# A nanobody against a bacterial condensation domain-containing protein

The surface covered by the nanobody combined the target's N-terminal segment with nearby loops and parts of its helices and strands. It was largely nonpolar, made of aliphatic side chains, prolines and aromatic rings, with a few polar and charged groups among them. The target was a bacterial condensation domain-containing protein, and the sequence used may represent just one domain of it.

Target sequence: MAAVPSLTVLVYTKDNQPVAHCLEMDFMTTGCSRDRVVADLFETIRDEVQRAVAKNALGRLYRPAPEQYWQRLAEADPLGGNQIPLPPAPAAALHAGEIDVKQFACAD

Starting nanobody: QLQLVESGGGLVQAGGSMRLSCAASGSISRYAMGWHRQAPGKQRELVAAIGIGTTGYDDSVKGRFTISRDNTKNTVYLQMNSLKVEDTAVYYCARSDDIFFSGVYWGQGTQVTVSS

Modelled complex:
């Protein structure tokens, strides 16, 4: 449904590597480039949502990150919105073809 | 046990405004909260939701309704402007275990009636 809130993706550097971090689900990816870690995170979210829908376990996904990351969000620069396309079964279950995402970057 | 108590409903003329409140008996700061509505003969539908850092709105209310929260008072608000007759419904506050509202704790509801 269009009323479901967007997910929050915070992008920052840890140990000299980019990190993409979904704050509602506490999923994170690391790697060599910002674009790659964001793409990997989107795939992780899509796969986990599909799995959770299949198991009627969507509630297990909502495990917010520790408060320190939400506080960093307040000082982060918005990078704009994006969307994670959903396969047909989760799209039908959620009444939405995609999950809206808002991205933010921390200063290094 | 969590309790959600809605207030602020009533009768209002089309074009008017109304603010709903939802007081929670426990902390809501780390949960998604939402307002659903149910018109007679229709299914309950999510119209506005607020996560920890983001909000979402049904297209039918976007630009007219604003959801907000005060975590220190464990309260969620729905400001409804430019009300239409089709907004007439019982409005329910919900606390969700997930941002998709697949499992929720419901309040008892408050009636909103918009007259032409």
């Amino acid at each position: 449904m269009a009323a479901v809130p967007s997910l929050t993706v915070l992008v920052y550097t840890k140990d000299n590597q980019p990190v993409a971090h979904c704050l509602e689900m506490d999923f994170m990816t690391t790697g060599c480039s910002r674009d790659r870690v964001v793409a990997d995170l989107f795939e992780t979210i899509r796969d986990e949502v599909q799995r959770a829908v299949a198991k009627n376990a969507l509630g297990r996904l909502y495990r917010p990150a520790p408060e320190q990351y939400w506080q960093r969000l307040a000082e982060a620069d918005p990078l704009g919105g994006n969307q994670i396309p959903l396969p047909p079964a989760p799209a039908a279950a959620l009444h939405a073809g995609e999950i809206d995402v808002k991205q933010f970057a921390c200063a290094d | 046990q969590l309790q959600l108590v809605e207030s602020g409903g009533g009768l209002v003329q089309a074009g008017g405004s109304m603010r709903l409140s939802c007081a929670a008996s426990g902390s809501i700061s780390r949960y998604a909260m939402g307002w659903h509505r149910q018109a007679p003969g229709k299914q309950r539908e999510l119209v506005a939701a607020i996560g920890i850092g983001t909000t979402g709105y049904d297209d039918s209310v976007k630009g007219r309704f604003t959801i907000s929260r005060d975590n220190t008072k464990n309260t969620v608000y729905l400001q409804m402007n430019s009300l239409k007759v089709e907004d007439t419904a019982v409005y329910y506050c919900a606390r969700s275990d997930d941002i998709f509202f697949s499992g929720v704790y419901w309040g008892q509801g408050t009636q909103v009636t918009v007259s032409s």

All structures and outcomes described here were predicted by computation, and none was measured in an experiment. Residues are numbered sequentially along each chain, without an antibody numbering scheme. Every mutation was in the binder, and each variant was built from and compared with the best design so far, called the incumbent.

## CDR2 and CDR1

The first variant changed G to R at position 56 and D to E at position 58, both in CDR2, and came out behind the starting design in the prediction. It put a long cationic side chain where there had been none and lengthened an acidic one. Neither design could be placed reliably on the target, so no contact could explain the result.

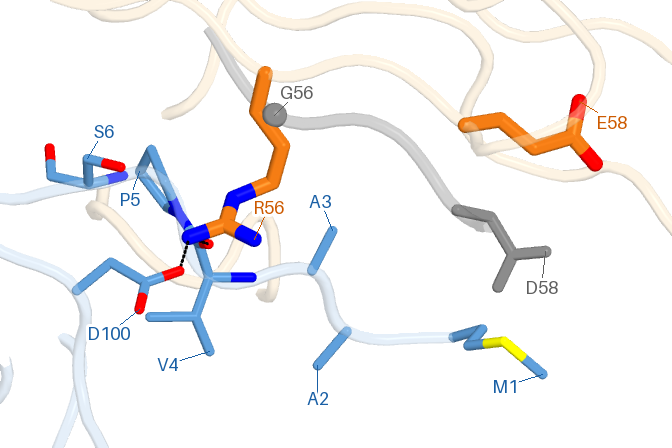
G to R at position 56 and D to E at position 58 near target M1 to S6 and D100, with old side chains in gray, new ones in orange and target residues in blue. These views use one predicted model apiece and draw its polar contacts as dashes; the text follows the consensus of the predictions, so the two can differ.

Changing A to G at position 49 and G to A at position 56 lowered predicted affinity. These CDR2 mutations removed a methyl group at one site and added one at the other, shifting where the backbone could flex. The binding mode remained uncertain.

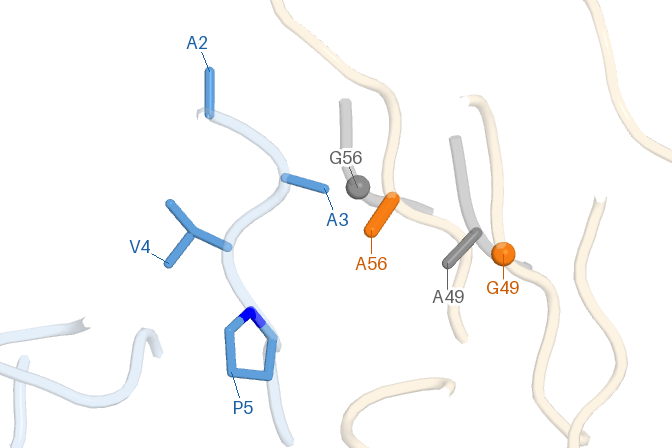
A to G at position 49 and G to A at position 56, with target A2, A3, V4 and P5.

In CDR1, R to N at position 30 was predicted to be deleterious. A short neutral amide replaced a long charged side chain. The cost belonged to this one mutation, although without a dependable complex it could not be traced to a target partner.

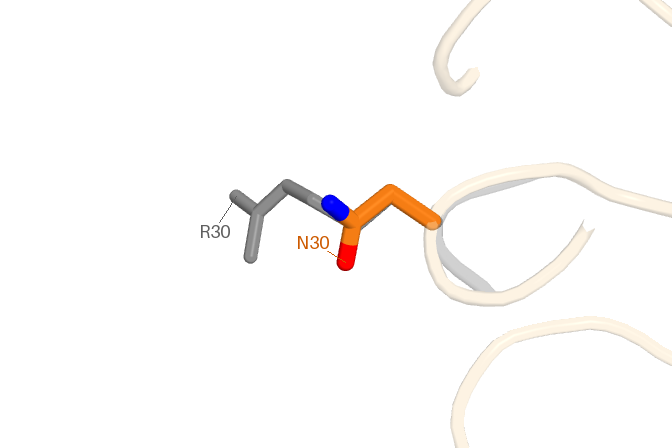
R to N at position 30, with the old binder laid onto the new pose and no target residue near enough to draw.

## CDR3 and the neighboring loops

With R to S at position 30 and F to T at position 101, predicted binding was weaker. Small hydroxyl-bearing residues replaced a charge in CDR1 and an aromatic ring in CDR3. Either loss could have mattered, and the model gave no trustworthy geometry to distinguish them.

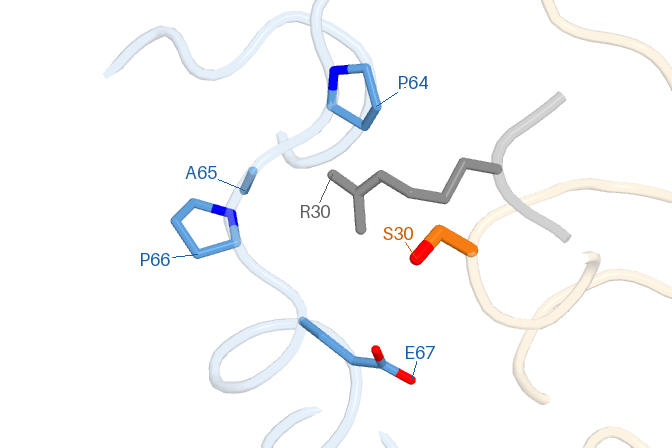
R to S at position 30, with target P64, A65, P66 and E67.

The variant carrying T to I at position 54 and I to V at position 99 came out behind in the prediction. CDR2 lost a hydroxyl group capable of hydrogen bonding, while a hydrophobic CDR3 side chain became one carbon smaller. Their contacts could not be assigned.

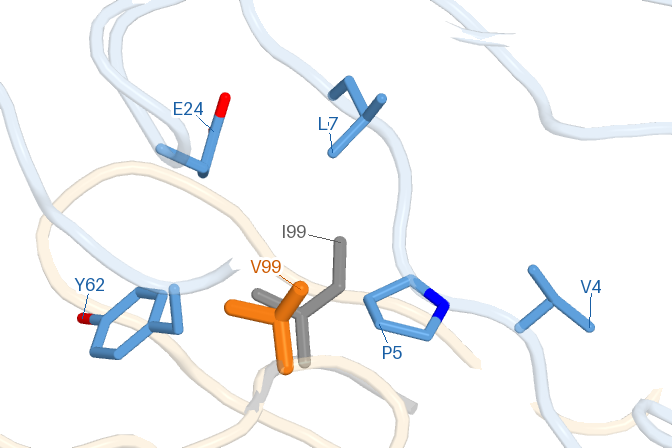
I to V at position 99, with target V4, P5, L7, E24 and Y62.

Next came A to F at position 49 with D to V at position 97, and predicted affinity fell. Both CDR2 and CDR3 became more hydrophobic, but the added nonpolar surface did not settle the nanobody into a definite orientation.

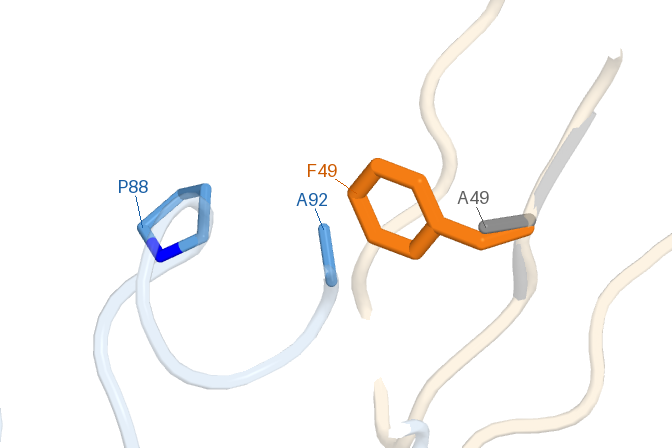
A to F at position 49, with target P88 and A92 and the old binder laid onto the new pose.

Mutating I to W at position 52 and I to F at position 99 was predicted to be deleterious. Branched aliphatic side chains in CDR2 and CDR3 gave way to larger, flat rings. These may have been harder to accommodate, though the placement was too uncertain to show a clash.

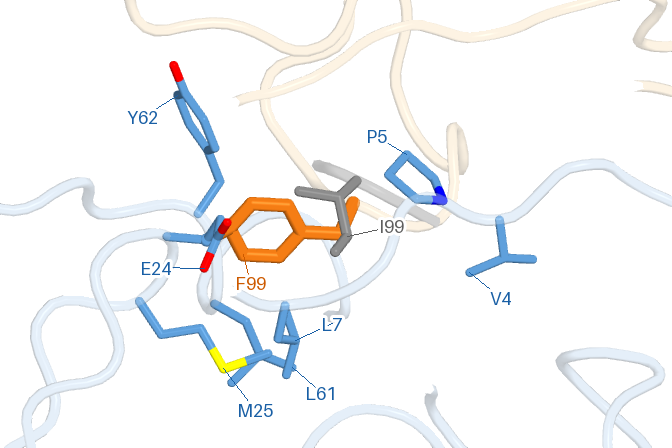
I to F at position 99, with target residues including P5, L7, E24, M25 and Y62.

T to V at position 55, combined with D to W at position 98, gave weaker predicted binding. The CDR2 mutation exchanged a hydroxyl for a methyl group, and the CDR3 mutation exchanged a small acid for a bulky indole. Again, no reliable interface emerged.

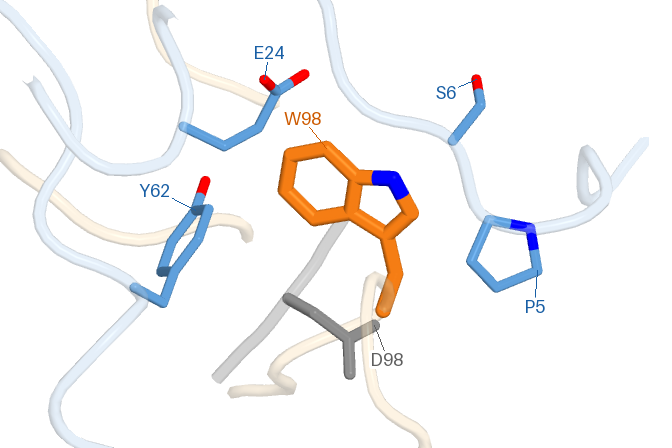
D to W at position 98, with target P5, S6, E24 and Y62 and the old binder laid onto the new pose.

## The glycines of CDR2

A variant with G to M at position 51 and G to I at position 56 came out behind in the prediction. Glycine allows tight turns and close approaches that larger residues resist, so the pair may have strained CDR2. There were no credible contacts against which to check that inference.

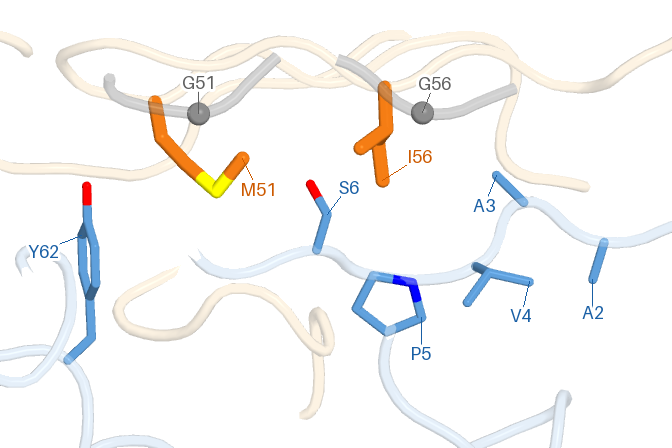
G to M at position 51 and G to I at position 56, with target A2 to S6 and Y62.

On its own, G to H at position 56 lowered predicted affinity, and the binding mode stayed unresolved. Arginine, alanine, isoleucine and histidine at this position had all appeared in variants that lost ground. That suggested a preference for glycine, although only histidine had been tried alone. The starting design was still the incumbent.

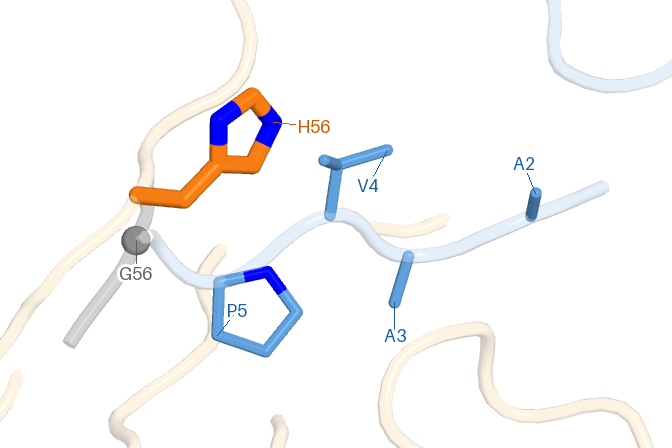
G to H at position 56, with target A2, A3, V4 and P5.

## Around target Y62 and L58

With A to P at position 32 and S to T at position 102, predicted affinity rose sharply. The nanobody now adopted a well-defined position, with P32 of CDR1 lying against target Y62 and T102 of CDR3 against target L58. Proline restricts the backbone and offers a ring that sits well on an aromatic face, while threonine adds a methyl group suited to a leucine neighbor. Either effect could have helped, and their shares were not separated. Both mutations were carried forward in the new incumbent.

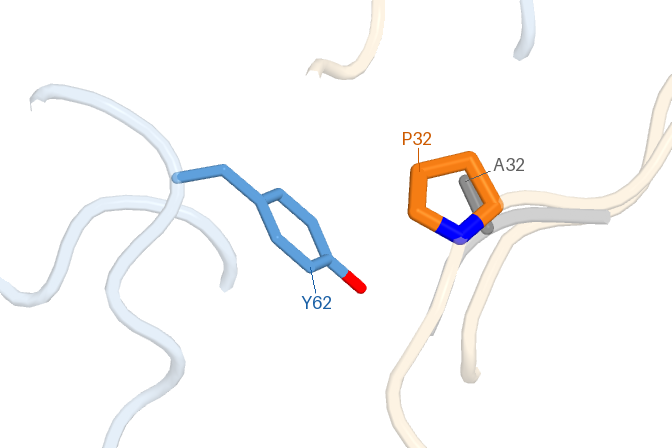
A to P at position 32, with target Y62.

Changing R to G at position 30 made predicted binding much weaker. In the incumbent, binder R30 formed a hydrogen bond from its backbone to target Y62 and also bonded to the backbone of target P64 and A65. Glycine only grazed Y62. Elsewhere, binder T54 lost its packing against target S6, while binder F100 gained contact with target M25. The missing hydrogen bonds and a more flexible CDR1 plausibly outweighed that gain, and the mutation was dropped.

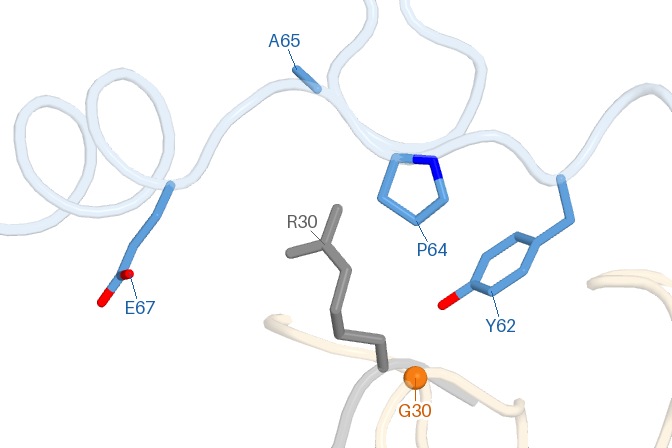
R to G at position 30, with target Y62, P64, A65 and E67.

## Around target W70

The combination of I to N at position 52 and D to K at position 98 came out far behind in the prediction. Binder I52 had rested on target P64 and W70, and binder D98 on target L58, whereas the variant could no longer be placed with confidence. Asparagine was probably a poor substitute against two largely nonpolar rings, but the charge reversal in CDR3 could also have been responsible. Neither mutation was kept.

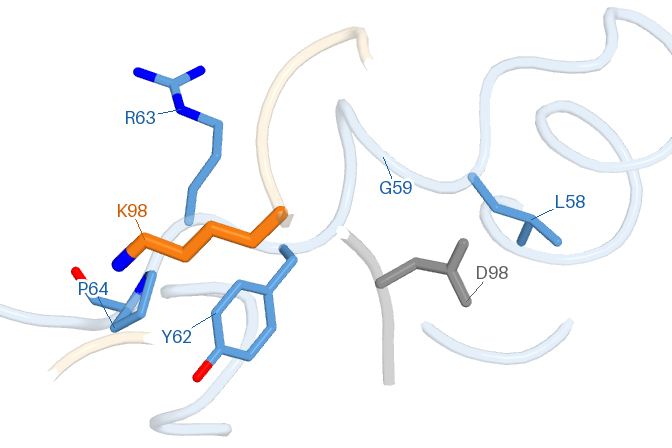
D to K at position 98, laid onto the earlier design's pose, with target L58, G59, Y62, R63 and P64.

G to V at position 53 was predicted to be beneficial. The CDR2 glycine had made only marginal contact with target W70, whereas valine packed against both W70 and L73 on a target helix. Its branched side chain appeared to cover hydrophobic surface that glycine could not reach. CDR3 contacts shifted too, as binder F100 picked up target M25 and binder D98 lost its packing on target L58. This variant became the incumbent.

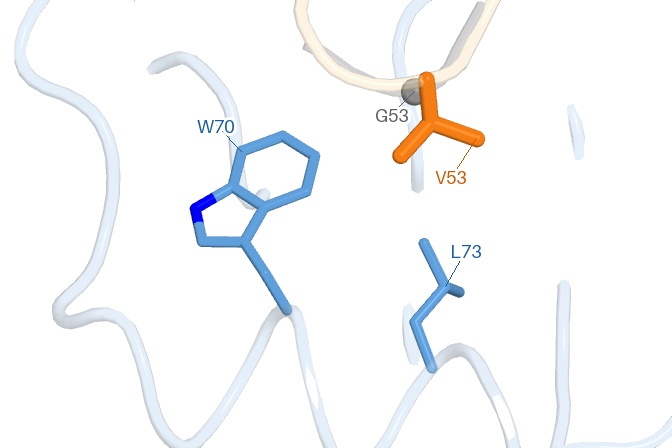
G to V at position 53, with target W70 and L73.

## From target Y62 to the N-terminal segment

R to T at position 30, together with I to M at position 99, came out ahead in the prediction. Binder T30 kept the backbone hydrogen bond to target Y62 but gave up arginine's bonds to target P64 and A65, along with a salt bridge to target E67 seen in the incumbent. In CDR3, M99 preserved isoleucine's contacts with target P5, L7 and Y62 and also reached target E24. Binder D98 regained its contact with target L58.

The longer, flexible methionine may have fitted this patch better, although neither mutation was tried alone. Arginine's side-chain bonds were evidently dispensable in this combination. Threonine might have supported the backbone bond to target Y62 better than glycine did, but the earlier asparagine and serine variants cautioned against assuming that any polar residue would serve. Both mutations passed into the incumbent.

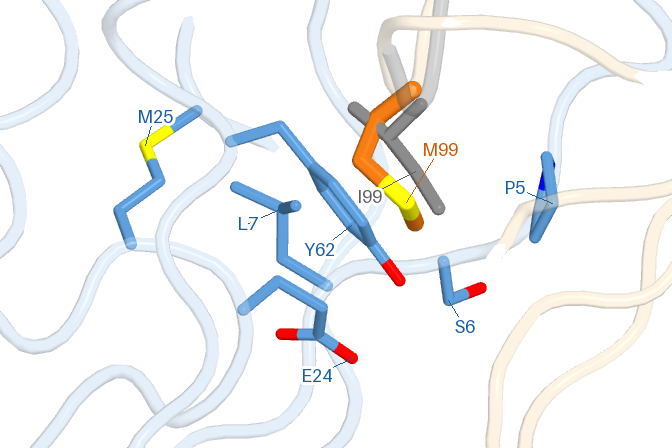
I to M at position 99, with target P5, S6, L7, E24, M25 and Y62.

After Y to R at position 31 and P to A at position 32, predicted affinity fell. Binder residue 31 only brushed target Y62 as either tyrosine or arginine, while alanine at 32 reduced proline's packing on that ring to a light touch. Binder T102 gained contact with target L94, and binder F100 lost contact with target V49. Removing proline was a plausible cause, though the new charge could also have contributed. The complex remained well defined without P32, but the incumbent was retained.

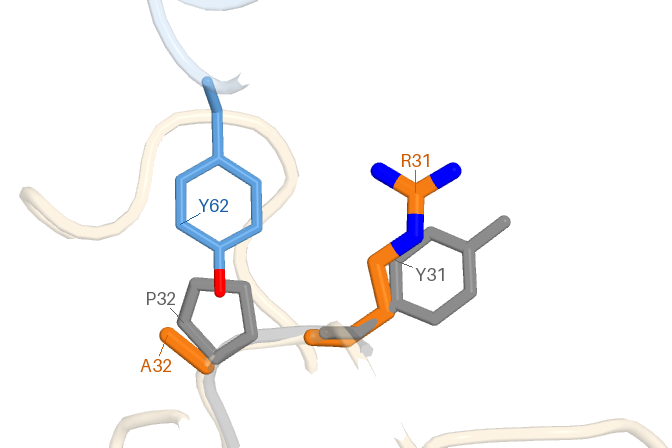
Y to R at position 31 and P to A at position 32, with target Y62.

I to W at position 50 with T to Y at position 54 was predicted to be strongly deleterious. Binder I50 had sat at the edge of contact with target P5, while binder T54 had packed against target S6 and hydrogen-bonded to its backbone. With both aromatic residues in CDR2, no reliable binding mode remained. Tyrosine probably could not reproduce threonine's short-range hydrogen bond, and tryptophan may have crowded the loop. Both were discarded.

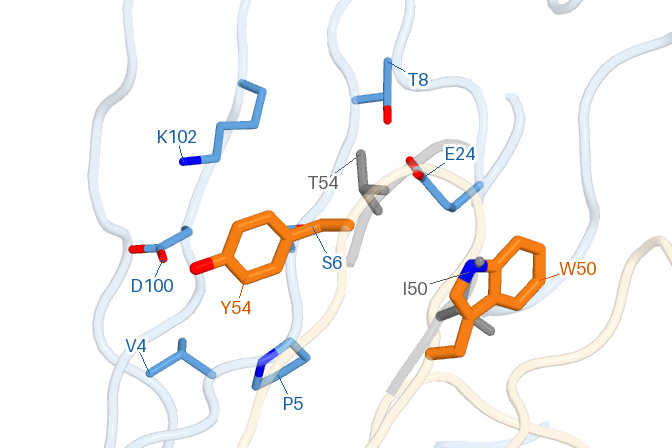
I to W at position 50 and T to Y at position 54, with target V4, P5, S6, T8, E24, D100 and K102.

## The whole interface

The best design carried R to T at position 30, A to P at position 32, G to V at position 53, I to M at position 99 and S to T at position 102. It came out far ahead of the start in the prediction, with a confidently modelled interface.

Final nanobody: QLQLVESGGGLVQAGGSMRLSCAASGSISTYPMGWHRQAPGKQRELVAAIGIVTTGYDDSVKGRFTISRDNTKNTVYLQMNSLKVEDTAVYYCARSDDMFFTGVYWGQGTQVTVSS

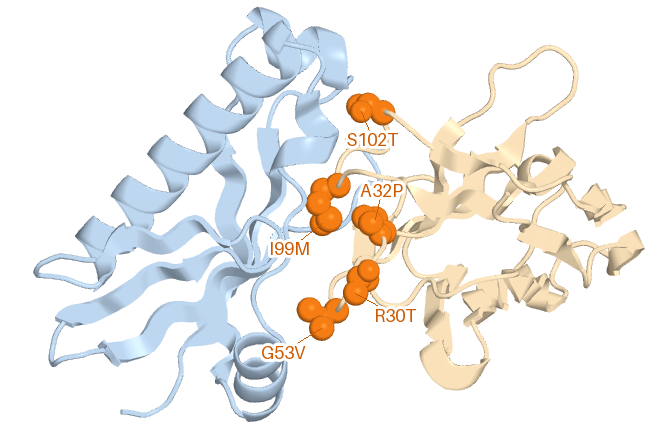
The final complex, with the target in pale blue, the binder in pale orange and side chains that differ from the start as orange spheres.

The predictions favored a mostly hydrophobic interface with a few well-placed hydrogen bonds. In CDR3, a flexible nonpolar M99 spanned target P5, L7, E24 and Y62, while aromatic F100 met target M25, V49, L58, L94 and I99. Binder D98 and T102 lay against target L58. The target's N-terminal segment was covered by binder A49 and F101 at P5, and by framework L46 at A3 and V4.

In CDR1, the favored arrangement addressed target Y62 through a backbone hydrogen bond from position 30 and a proline ring at 32. In CDR2, it placed branched aliphatic residues at 52 and 53 around target W70, and a small hydroxyl-bearing residue at 54 beside target S6. The predictions argued against glycine or asparagine at binder position 30 and against replacing binder G56. Less certainly, because the mutations came in pairs, they disfavored a polar residue at 52, lysine or tryptophan at 98, and new aromatic bulk at 49, 50, 52, 54 or 99.